# Antibody substitutions against a YCII-related domain-containing protein

The target was a bacterial YCII-related domain-containing protein.

Target sequence: MKFFLIELEYLVPLEKLDQAVPAHREFLQTLYDIGTLLLSGPKEPRNGGMIIAKSISLEKISETMKEDPFAKLGYANYKYTEFHPVKHQTFLKSWLES

Starting antibody Fv, numbered sequentially along each chain: VH: EVQLVESGGGLVQPGGSLRLSCAASGFTSSDYYYHWVRQAPGKGLEWVASIEPDESYISYADSVKGRFTISADTSKNTAYLQMNSLRAEDTAVYYCARGIQTSGGYTTGYLAYWGQGTLVTVSS VL: DIQMTQSPSSLSASVGDRVTITCRASQSIFIFLAWYQQKPGKAPKLLIYSASKLQSGVPSRFSGSRSGTDFTLTISSLQPEDFATYYCQQGFLFPLTFGQGTKVEIK

The predicted pose of the binder on its target:
Amino acid sequence: MKFFLIELEYLVPLEKLDQAVPAHREFLQTLYDIGTLLLSGPKEPRNGGMIIAKSISLEKISETMKEDPFAKLGYANYKYTEFHPVKHQTFLKSWLES
Amino acid sequence: EVQLVESGGGLVQPGGSLRLSCAASGFTSSDYYYHWVRQAPGKGLEWVASIEPDESYISYADSVKGRFTISADTSKNTAYLQMNSLRAEDTAVYYCARGIQTSGGYTTGYLAYWGQGTLVTVSS
Amino acid sequence: DIQMTQSPSSLSASVGDRVTITCRASQSIFIFLAWYQQKPGKAPKLLIYSASKLQSGVPSRFSGSRSGTDFTLTISSLQPEDFATYYCQQGFLFPLTFGQGTKVEIK
């Protein structure tokens, strides 16, 4: 199991992006439901977003994220950084090991 | 069992104001979006406004922007629609609606739960 | 805004008939389409979401399908309680938009 920080950079004005936010959140919910995502949210300032995910590979998680409405519309770029969570709060153990 | 109950409809003169309420009960999470959808007599459905309960997302139809304000109070499980500068074309039954509830969460773009509607009549 | 064009605007059919209602989106909405049934004096009822997924408690005679931007609601064997107006709705982009409705009358 590998762990990724996924950074989104918004490519369109927030007014246009906000039209697709409900569909984007619905897509993310499907990934939360199967345990792929730990957490997500907009950056401050709101020029993009951050997602913490797990996957067997970069190839798999990047292919999965192509189904994001933001990706389908060309509204965001995605940057993937793999990291190793060697230290964590104990309440995260179940997500990290499942 | 989930339930949505609208209130606050009535007869008002053009230029007047009304405040609609949508009381929610039986939902497993407060995170569900509230939607207002209206239907003029003998006409189809028109989306009016949506709000995420923490107010991090709010959207309005062009026909109501600047006149209507949607809000939510998560402590009361209630959404509101403040309607100002009412016009004859705002005459409709106003429905409150919320998304699909699933075992892993819910959706926001599909309207699974509807209230009974409240009638707003704008007439001189 | 995404326009949803429904056809026909009305139809009459007999109990047991196969009924088909179509809805066309003005641009791609992928699978983000819902179908609603509304009886006179009642709130709409969700039938189908995500183009083809049947909502809980909805009879299996209702089904949905998609071909590109064209969406179809099918009632395989029309029942007397299916007299209603049907709406499609896209849930992909705000503003959320509905088709103009299809009134189904039973002969």

All structures and binding outcomes here are computed predictions, with no experimental measurement behind them.

## Design 1: heavy-chain E52Q

Against the starting baseline, heavy-chain E52Q likely lost on binding. Glu52, in CDR-H2, had formed a salt bridge with target Arg25. Glutamine keeps the shape but drops the charge, which suggests that the charge mattered here. The variant could not be placed reliably on the target, so its own contacts were unknown.

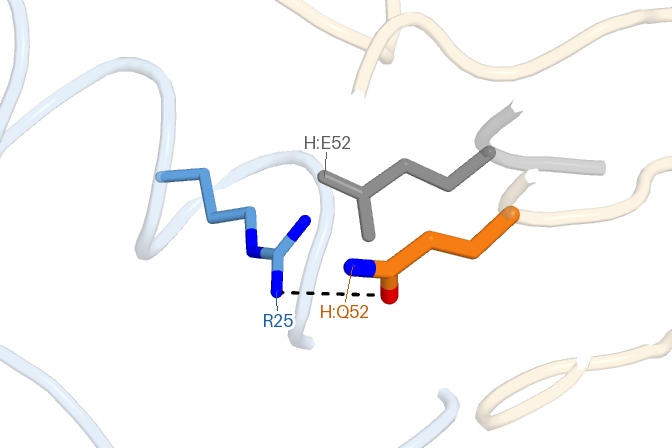
Heavy-chain E52Q beside target Arg25, with the old side chain in gray, the new one in orange and target residues in blue. Throughout, dashed lines are the polar contacts of just the one model drawn; the description keeps to bonds found in a majority of the models.

## Design 2: light-chain F32L and G91S

The binder bearing light-chain F32L and G91S was predicted to underperform the baseline. Phe32, in CDR-L1, had rested against target Ala23, Glu26 and Pro69, while Gly91, in CDR-L3, only grazed Ala23. No dependable binding geometry emerged. Losing the broad ring or crowding the glycine site could each have been responsible.

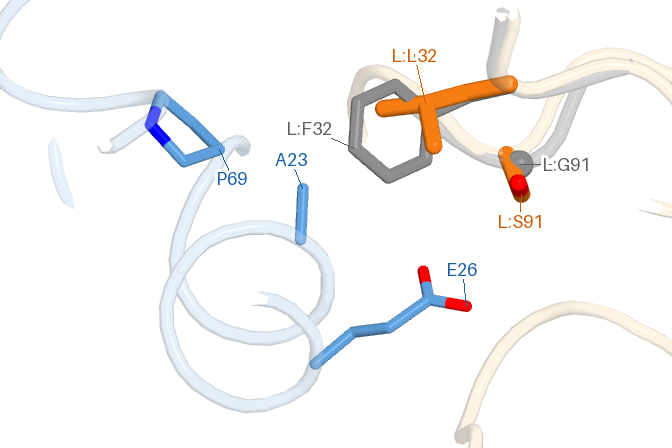
Light-chain F32L and G91S, overlaid on the baseline pose, with target Ala23, Glu26 and Pro69.

## Design 3: light-chain F30Q

Introducing light-chain F30Q was predicted to raise binding greatly. Phe30, in CDR-L1, had lain against target Lys72. Glutamine kept that contact and added a hydrogen bond to the backbone of target Glu67, which a phenyl ring cannot provide.

Elsewhere, heavy-chain Tyr106 met target Arg25 and light-chain Ser50 hydrogen-bonded to target Glu26, while heavy-chain Tyr57 lost its hold on target Val21, Pro22 and the Asp18 backbone. This design became the baseline.

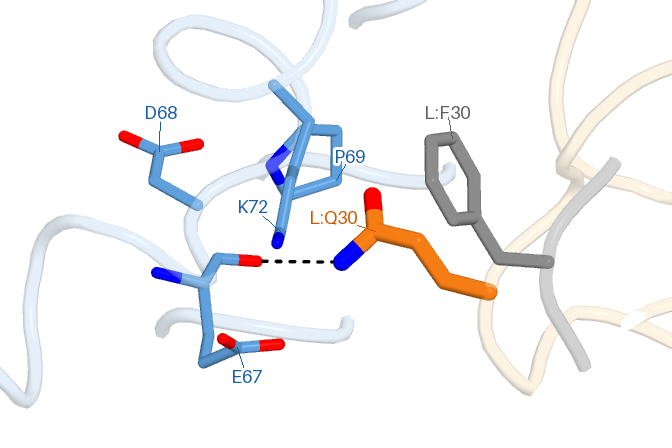
Light-chain F30Q with target Glu67, Asp68, Pro69 and Lys72.

## Design 4: heavy-chain E52N and light-chain F32L

Against the new baseline, heavy-chain E52N with light-chain F32L likely lost heavily on binding. Asparagine removed the charge that had paired with target Arg25, and leucine replaced the ring that had covered target Ala23, Glu26 and Pro69. The complex was too uncertain to interpret, and the cost could not be divided between the substitutions.

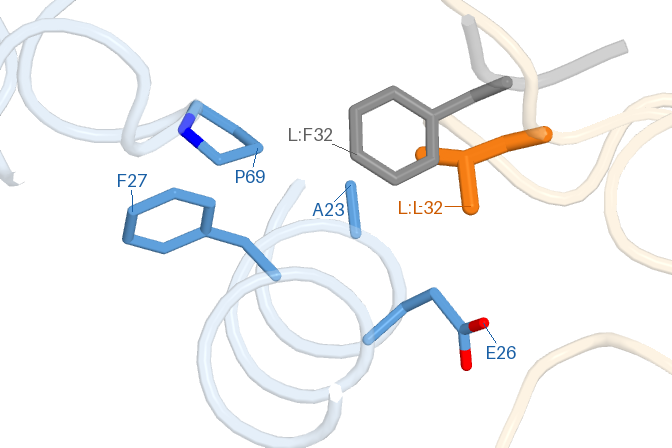
Light-chain F32L with target Ala23, Glu26, Phe27 and Pro69.

## Design 5: heavy-chain Y57E and light-chain F32W

The binder bearing heavy-chain Y57E and light-chain F32W was predicted to fall far below the baseline. Tyr57, in CDR-H2, had leaned on target Asp18, where a glutamate might be repelled. Tryptophan may also have been too bulky for the Phe32 site beside target Ala23 and Pro69. With no trustworthy model of the complex, both explanations remained conjecture.

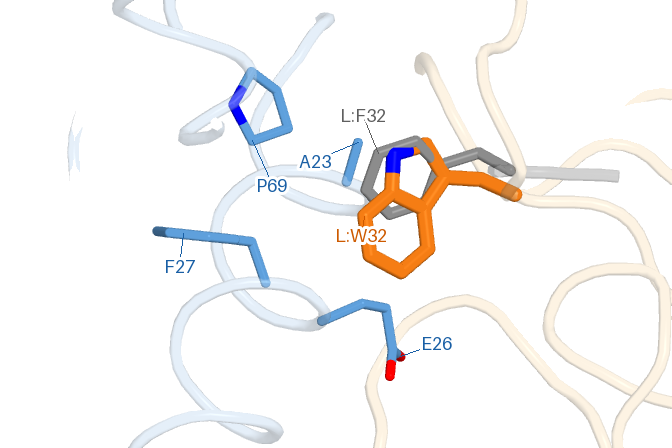
Light-chain F32W with target Ala23, Glu26, Phe27 and Pro69.

## Design 6: light-chain Q30T

Introducing light-chain Q30T was predicted to lower binding sharply. Threonine still touched target Lys72, but the hydrogen bond to the Glu67 backbone disappeared. Both phenylalanine and threonine thus lacked this bond and fared much worse than glutamine, suggesting that the position needed a polar group with enough reach.

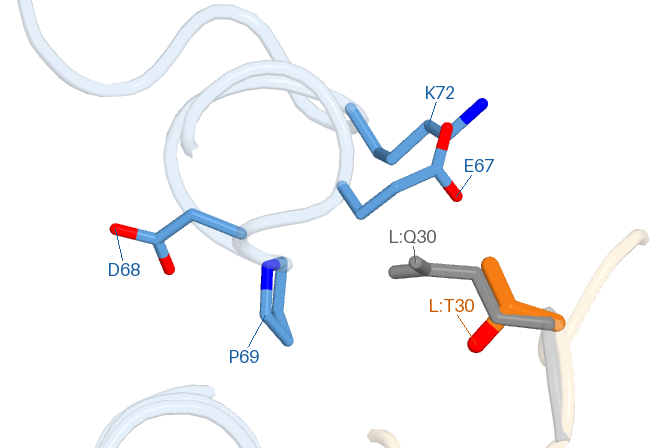
Light-chain Q30T with target Glu67, Asp68, Pro69 and Lys72.

## Design 7: heavy-chain Y33E

Against the baseline, heavy-chain Y33E likely lost on binding. Tyr33, in CDR-H1, had hydrogen-bonded to target Arg25 in the starting design and now lay against target Pro22. Glutamate only brushed these residues and formed no salt bridge. An aromatic ring probably suited the proline surface better than a carboxylate did.

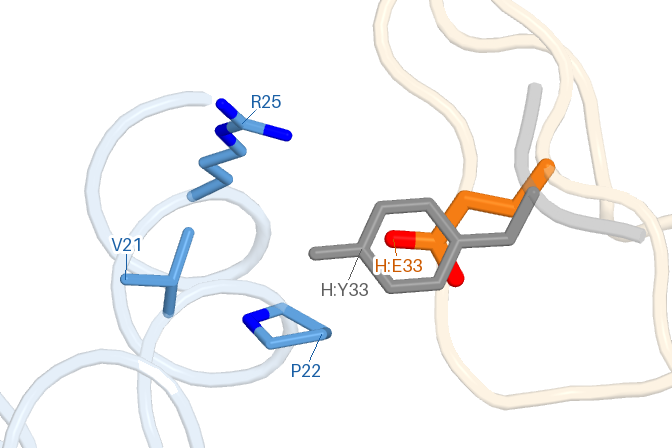
Heavy-chain Y33E with target Val21, Pro22 and Arg25.

## Design 8: heavy-chain Y110K and light-chain L93W

The binder bearing heavy-chain Y110K and light-chain L93W was predicted to underperform the baseline by a wide margin. Tyr110, in CDR-H3, had both pressed against and hydrogen-bonded to target Glu26. Leu93, in CDR-L3, had nestled against target Gln19, Ala20 and Leu73. The variant's placement was unresolved. Flexible lysine may have been a poor substitute for the ring despite its complementary charge, or tryptophan may have overfilled the leucine site.

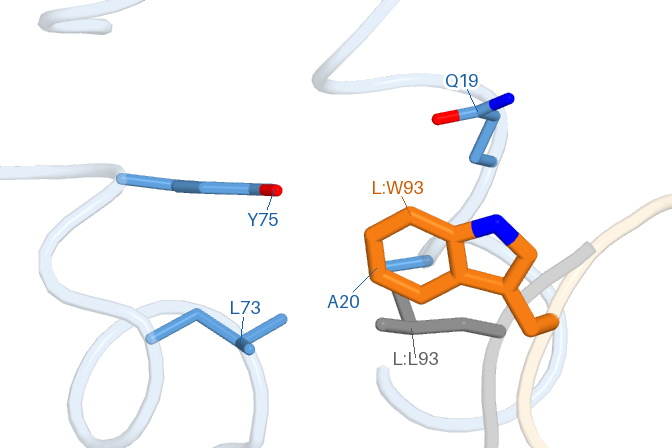
Light-chain L93W with target Gln19, Ala20, Leu73 and Tyr75.

## Design 9: light-chain F94I

Introducing light-chain F94I was predicted to lower binding. Like Phe94 in CDR-L3, isoleucine made a backbone-to-backbone hydrogen bond with target Gln19 and lay against Gln19 and Pro22. Heavy-chain Tyr57 regained target Pro22 and the Asp18 backbone, and heavy-chain Thr102 bonded to target Gln29, while light-chain Ser50 lost its bond to target Glu26. These contacts did not clearly explain the decline.

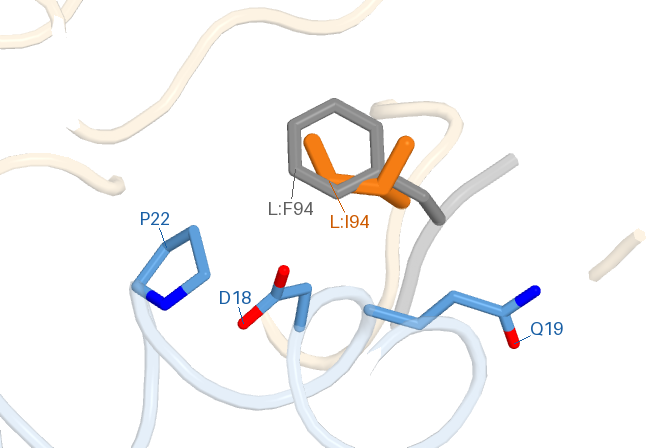
Light-chain F94I with target Asp18, Gln19 and Pro22.

## Design 10: heavy-chain Y57D and light-chain F94L

Against the baseline, heavy-chain Y57D with light-chain F94L likely lost on binding. Where tyrosine had rested on target Asp18, aspartate brought a like charge close, a plausible source of repulsion. Leu94 kept the backbone bond and side-chain contact with target Gln19 but lost Pro22, and heavy-chain Thr102 gained a bond to target Gln29. The pairing left the effect of leucine itself unsettled.

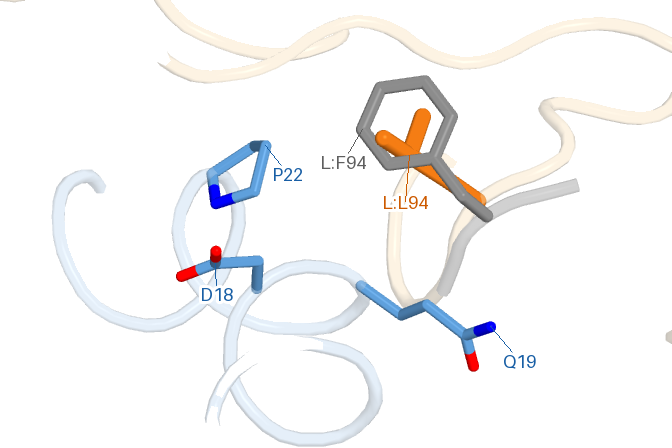
Light-chain F94L with target Asp18, Gln19 and Pro22.

## Design 11: heavy-chain Y106L and light-chain K53N

The binder bearing heavy-chain Y106L and light-chain K53N was predicted to underperform the baseline. Leucine preserved the contact that Tyr106, in CDR-H3, had made with target Arg25, although it cannot offer arginine an aromatic face. Lys53, in CDR-L2, had skimmed target Thr30, whereas asparagine made no consistent contact. Heavy-chain Thr102 again bonded to target Gln29. Neither substitution could be singled out as the cause.

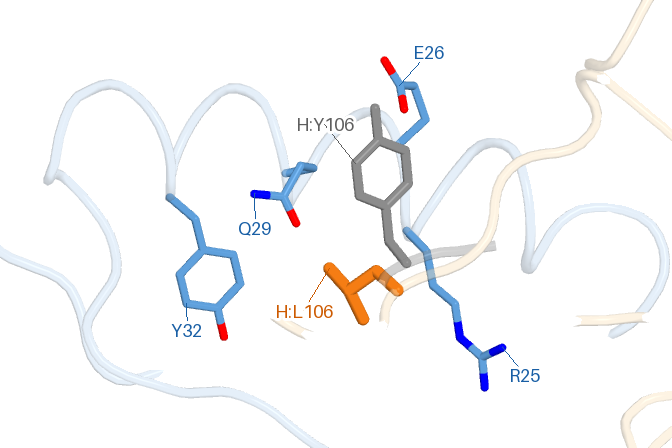
Heavy-chain Y106L with target Arg25, Glu26, Gln29 and Tyr32.

## Design 12: heavy-chain E55D and G109I

Introducing heavy-chain E55D and G109I was predicted to raise binding. Glu55, in CDR-H2, had not engaged the target consistently, but the shorter aspartate formed a salt bridge with target Arg25. In CDR-H3, Gly109 had scarcely reached target Pro22, whereas isoleucine settled against Pro22 and Glu26, apparently filling spare room along the helix. Either could have supplied the gain, and both entered the baseline.

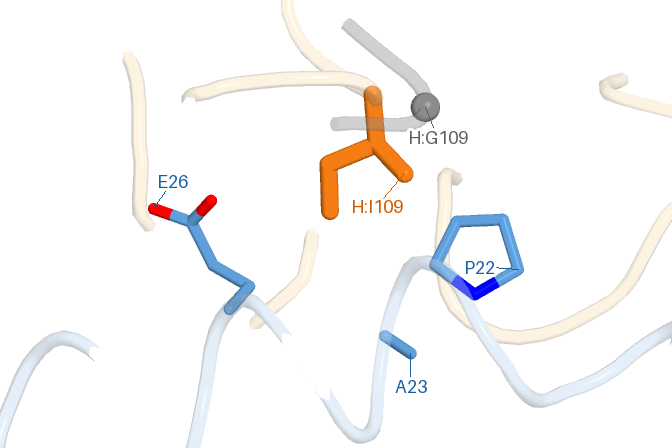
Heavy-chain G109I with target Pro22, Ala23 and Glu26.

## Design 13: light-chain G91R

Against the updated baseline, light-chain G91R likely lost on binding. Glycine had made only glancing contact with target Ala23, and arginine gained a salt bridge with target Glu26. The new pairing did not explain the result, although accommodating and desolvating a large charged side chain may have cost more than it returned.

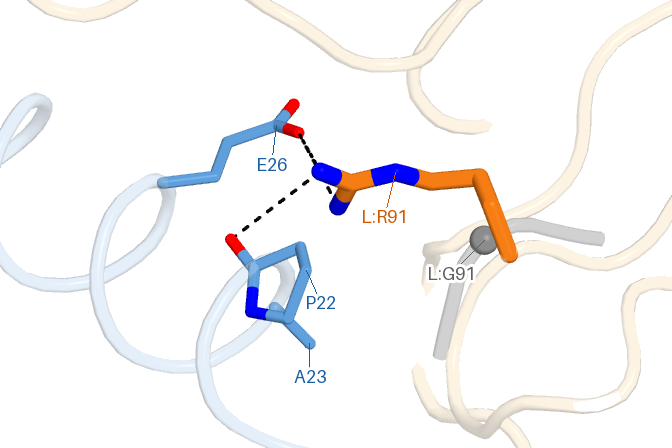
Light-chain G91R with target Pro22, Ala23 and Glu26.

## Design 14: light-chain F94L

The binder bearing light-chain F94L was predicted to outperform the baseline. Leucine kept phenylalanine's backbone bond to target Gln19 and its contacts with Gln19 and Pro22. On the heavy chain, Tyr33 regained its hydrogen bond to target Arg25, Thr102 and the Gly104 backbone bonded to target Asp33, and Glu52 lost its salt bridge.

Leucine may have let the antibody seat differently, a shift that isoleucine had not reproduced on an earlier baseline. The contrast with Design 10 could reflect either that baseline or the accompanying Y57D. F94L was carried forward.

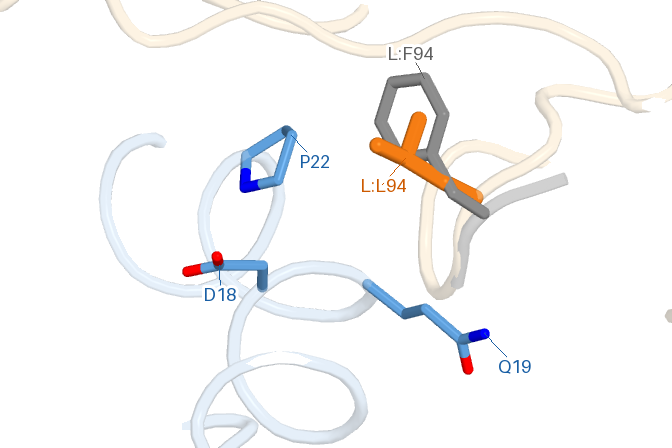
Light-chain F94L with target Asp18, Gln19 and Pro22.

## Design 15: heavy-chain Y33M and I109W

Introducing heavy-chain Y33M and I109W was predicted to lower binding substantially. Tyr33 had lain against target Arg25 and hydrogen-bonded to it, but methionine made no lasting contact. Tryptophan retained isoleucine's contact with target Pro22 and lost Glu26. Nearby, heavy-chain Thr107 left Glu26 and Thr108 lost its bond to the Pro22 backbone, as though the larger ring had displaced the loop. The heavy-chain Glu52 salt bridge returned without rescuing the design, and either substitution could have contributed to the loss.

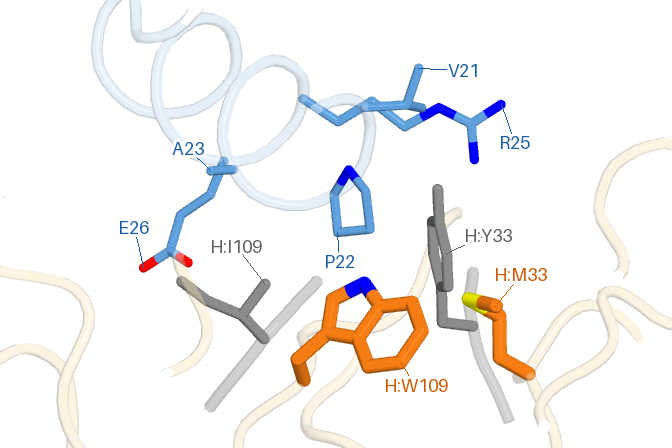
Heavy-chain I109W and Y33M with target Val21, Pro22, Ala23, Arg25 and Glu26.

## Design 16: heavy-chain S103P and G104T

Against the baseline, heavy-chain S103P with G104T likely won on binding. In CDR-H3, proline exchanged serine's hydrogen bond to target Asp33 for close packing. Threonine kept glycine's backbone bond to Asp33, added hydrogen bonds to target Gln29 and Asp33, and touched target Tyr32. Heavy-chain Thr108 also gained a bond to the target Glu26 backbone. A stiffer loop and the added hydroxyl may both have helped, though they were not tested separately. Both substitutions were kept.

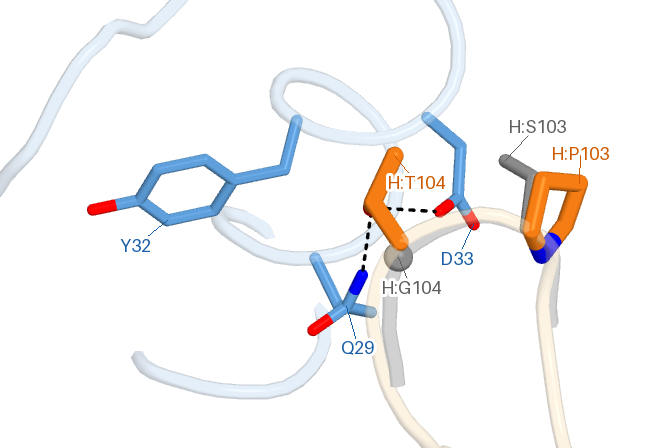
Heavy-chain G104T and S103P with target Gln29, Tyr32 and Asp33.

## The resulting antibody

Design 16 was the best overall, with a confidently modelled interface and far better predicted binding than the start. It carried heavy-chain E55D, S103P, G104T and G109I, and light-chain F30Q and F94L.

Final sequence: VH: EVQLVESGGGLVQPGGSLRLSCAASGFTSSDYYYHWVRQAPGKGLEWVASIEPDDSYISYADSVKGRFTISADTSKNTAYLQMNSLRAEDTAVYYCARGIQTPTGYTTIYLAYWGQGTLVTVSS VL: DIQMTQSPSSLSASVGDRVTITCRASQSIQIFLAWYQQKPGKAPKLLIYSASKLQSGVPSRFSGSRSGTDFTLTISSLQPEDFATYYCQQGFLLPLTFGQGTKVEIK

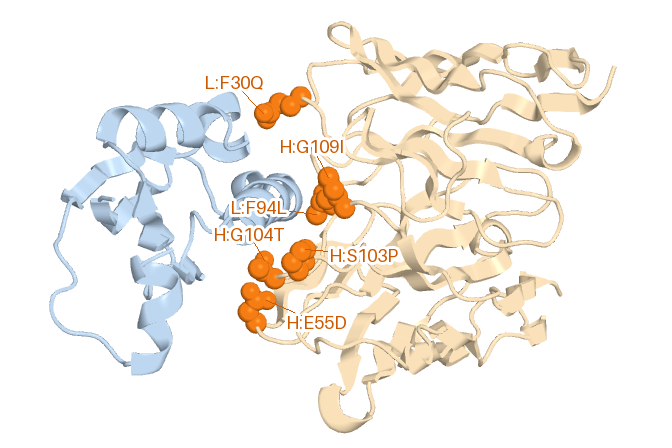
The whole final complex, with the target in pale blue, the antibody in pale orange and side chains differing from the start as orange spheres.

## What the target wants from a binder

The predictions favored a binder that follows the target's helical surface from Asp18 to Asp33 and also reaches Glu67, Pro69, Lys72 and Leu73.

On the heavy chain, they favored Tyr33 and a carboxylate beside target Arg25, supplied first by Glu52 and finally by Asp55. Tyr57 covered target Asp18, Val21 and Pro22. Ile109 supplied moderate hydrophobic bulk at target Pro22 and Glu26, flanked by Thr107, Thr108 and Tyr110. The compact Thr102, Pro103 and Thr104 segment met target Gln29, Tyr32 and Asp33 with hydroxyl groups and close packing.

On the light chain, the clearest preference was for Gln30, long and polar enough to bond to the target Glu67 backbone. Aromatic Phe32 and Phe92 covered target Pro69, while Leu93 and Leu94 fitted around target Gln19, Ala20 and Pro22, with position 94 also bonding through its backbone.

The predictions disfavored threonine at light-chain 30, arginine at light-chain 91, isoleucine at light-chain 94, glutamate at heavy-chain 33 and, while it paired with target Arg25, neutralizing heavy-chain Glu52. With less certainty, because the substitutions came in pairs, they also argued against acids at heavy-chain 57, leucine at light-chain 32, and tryptophan at light-chain 32 or 93 or heavy-chain 109.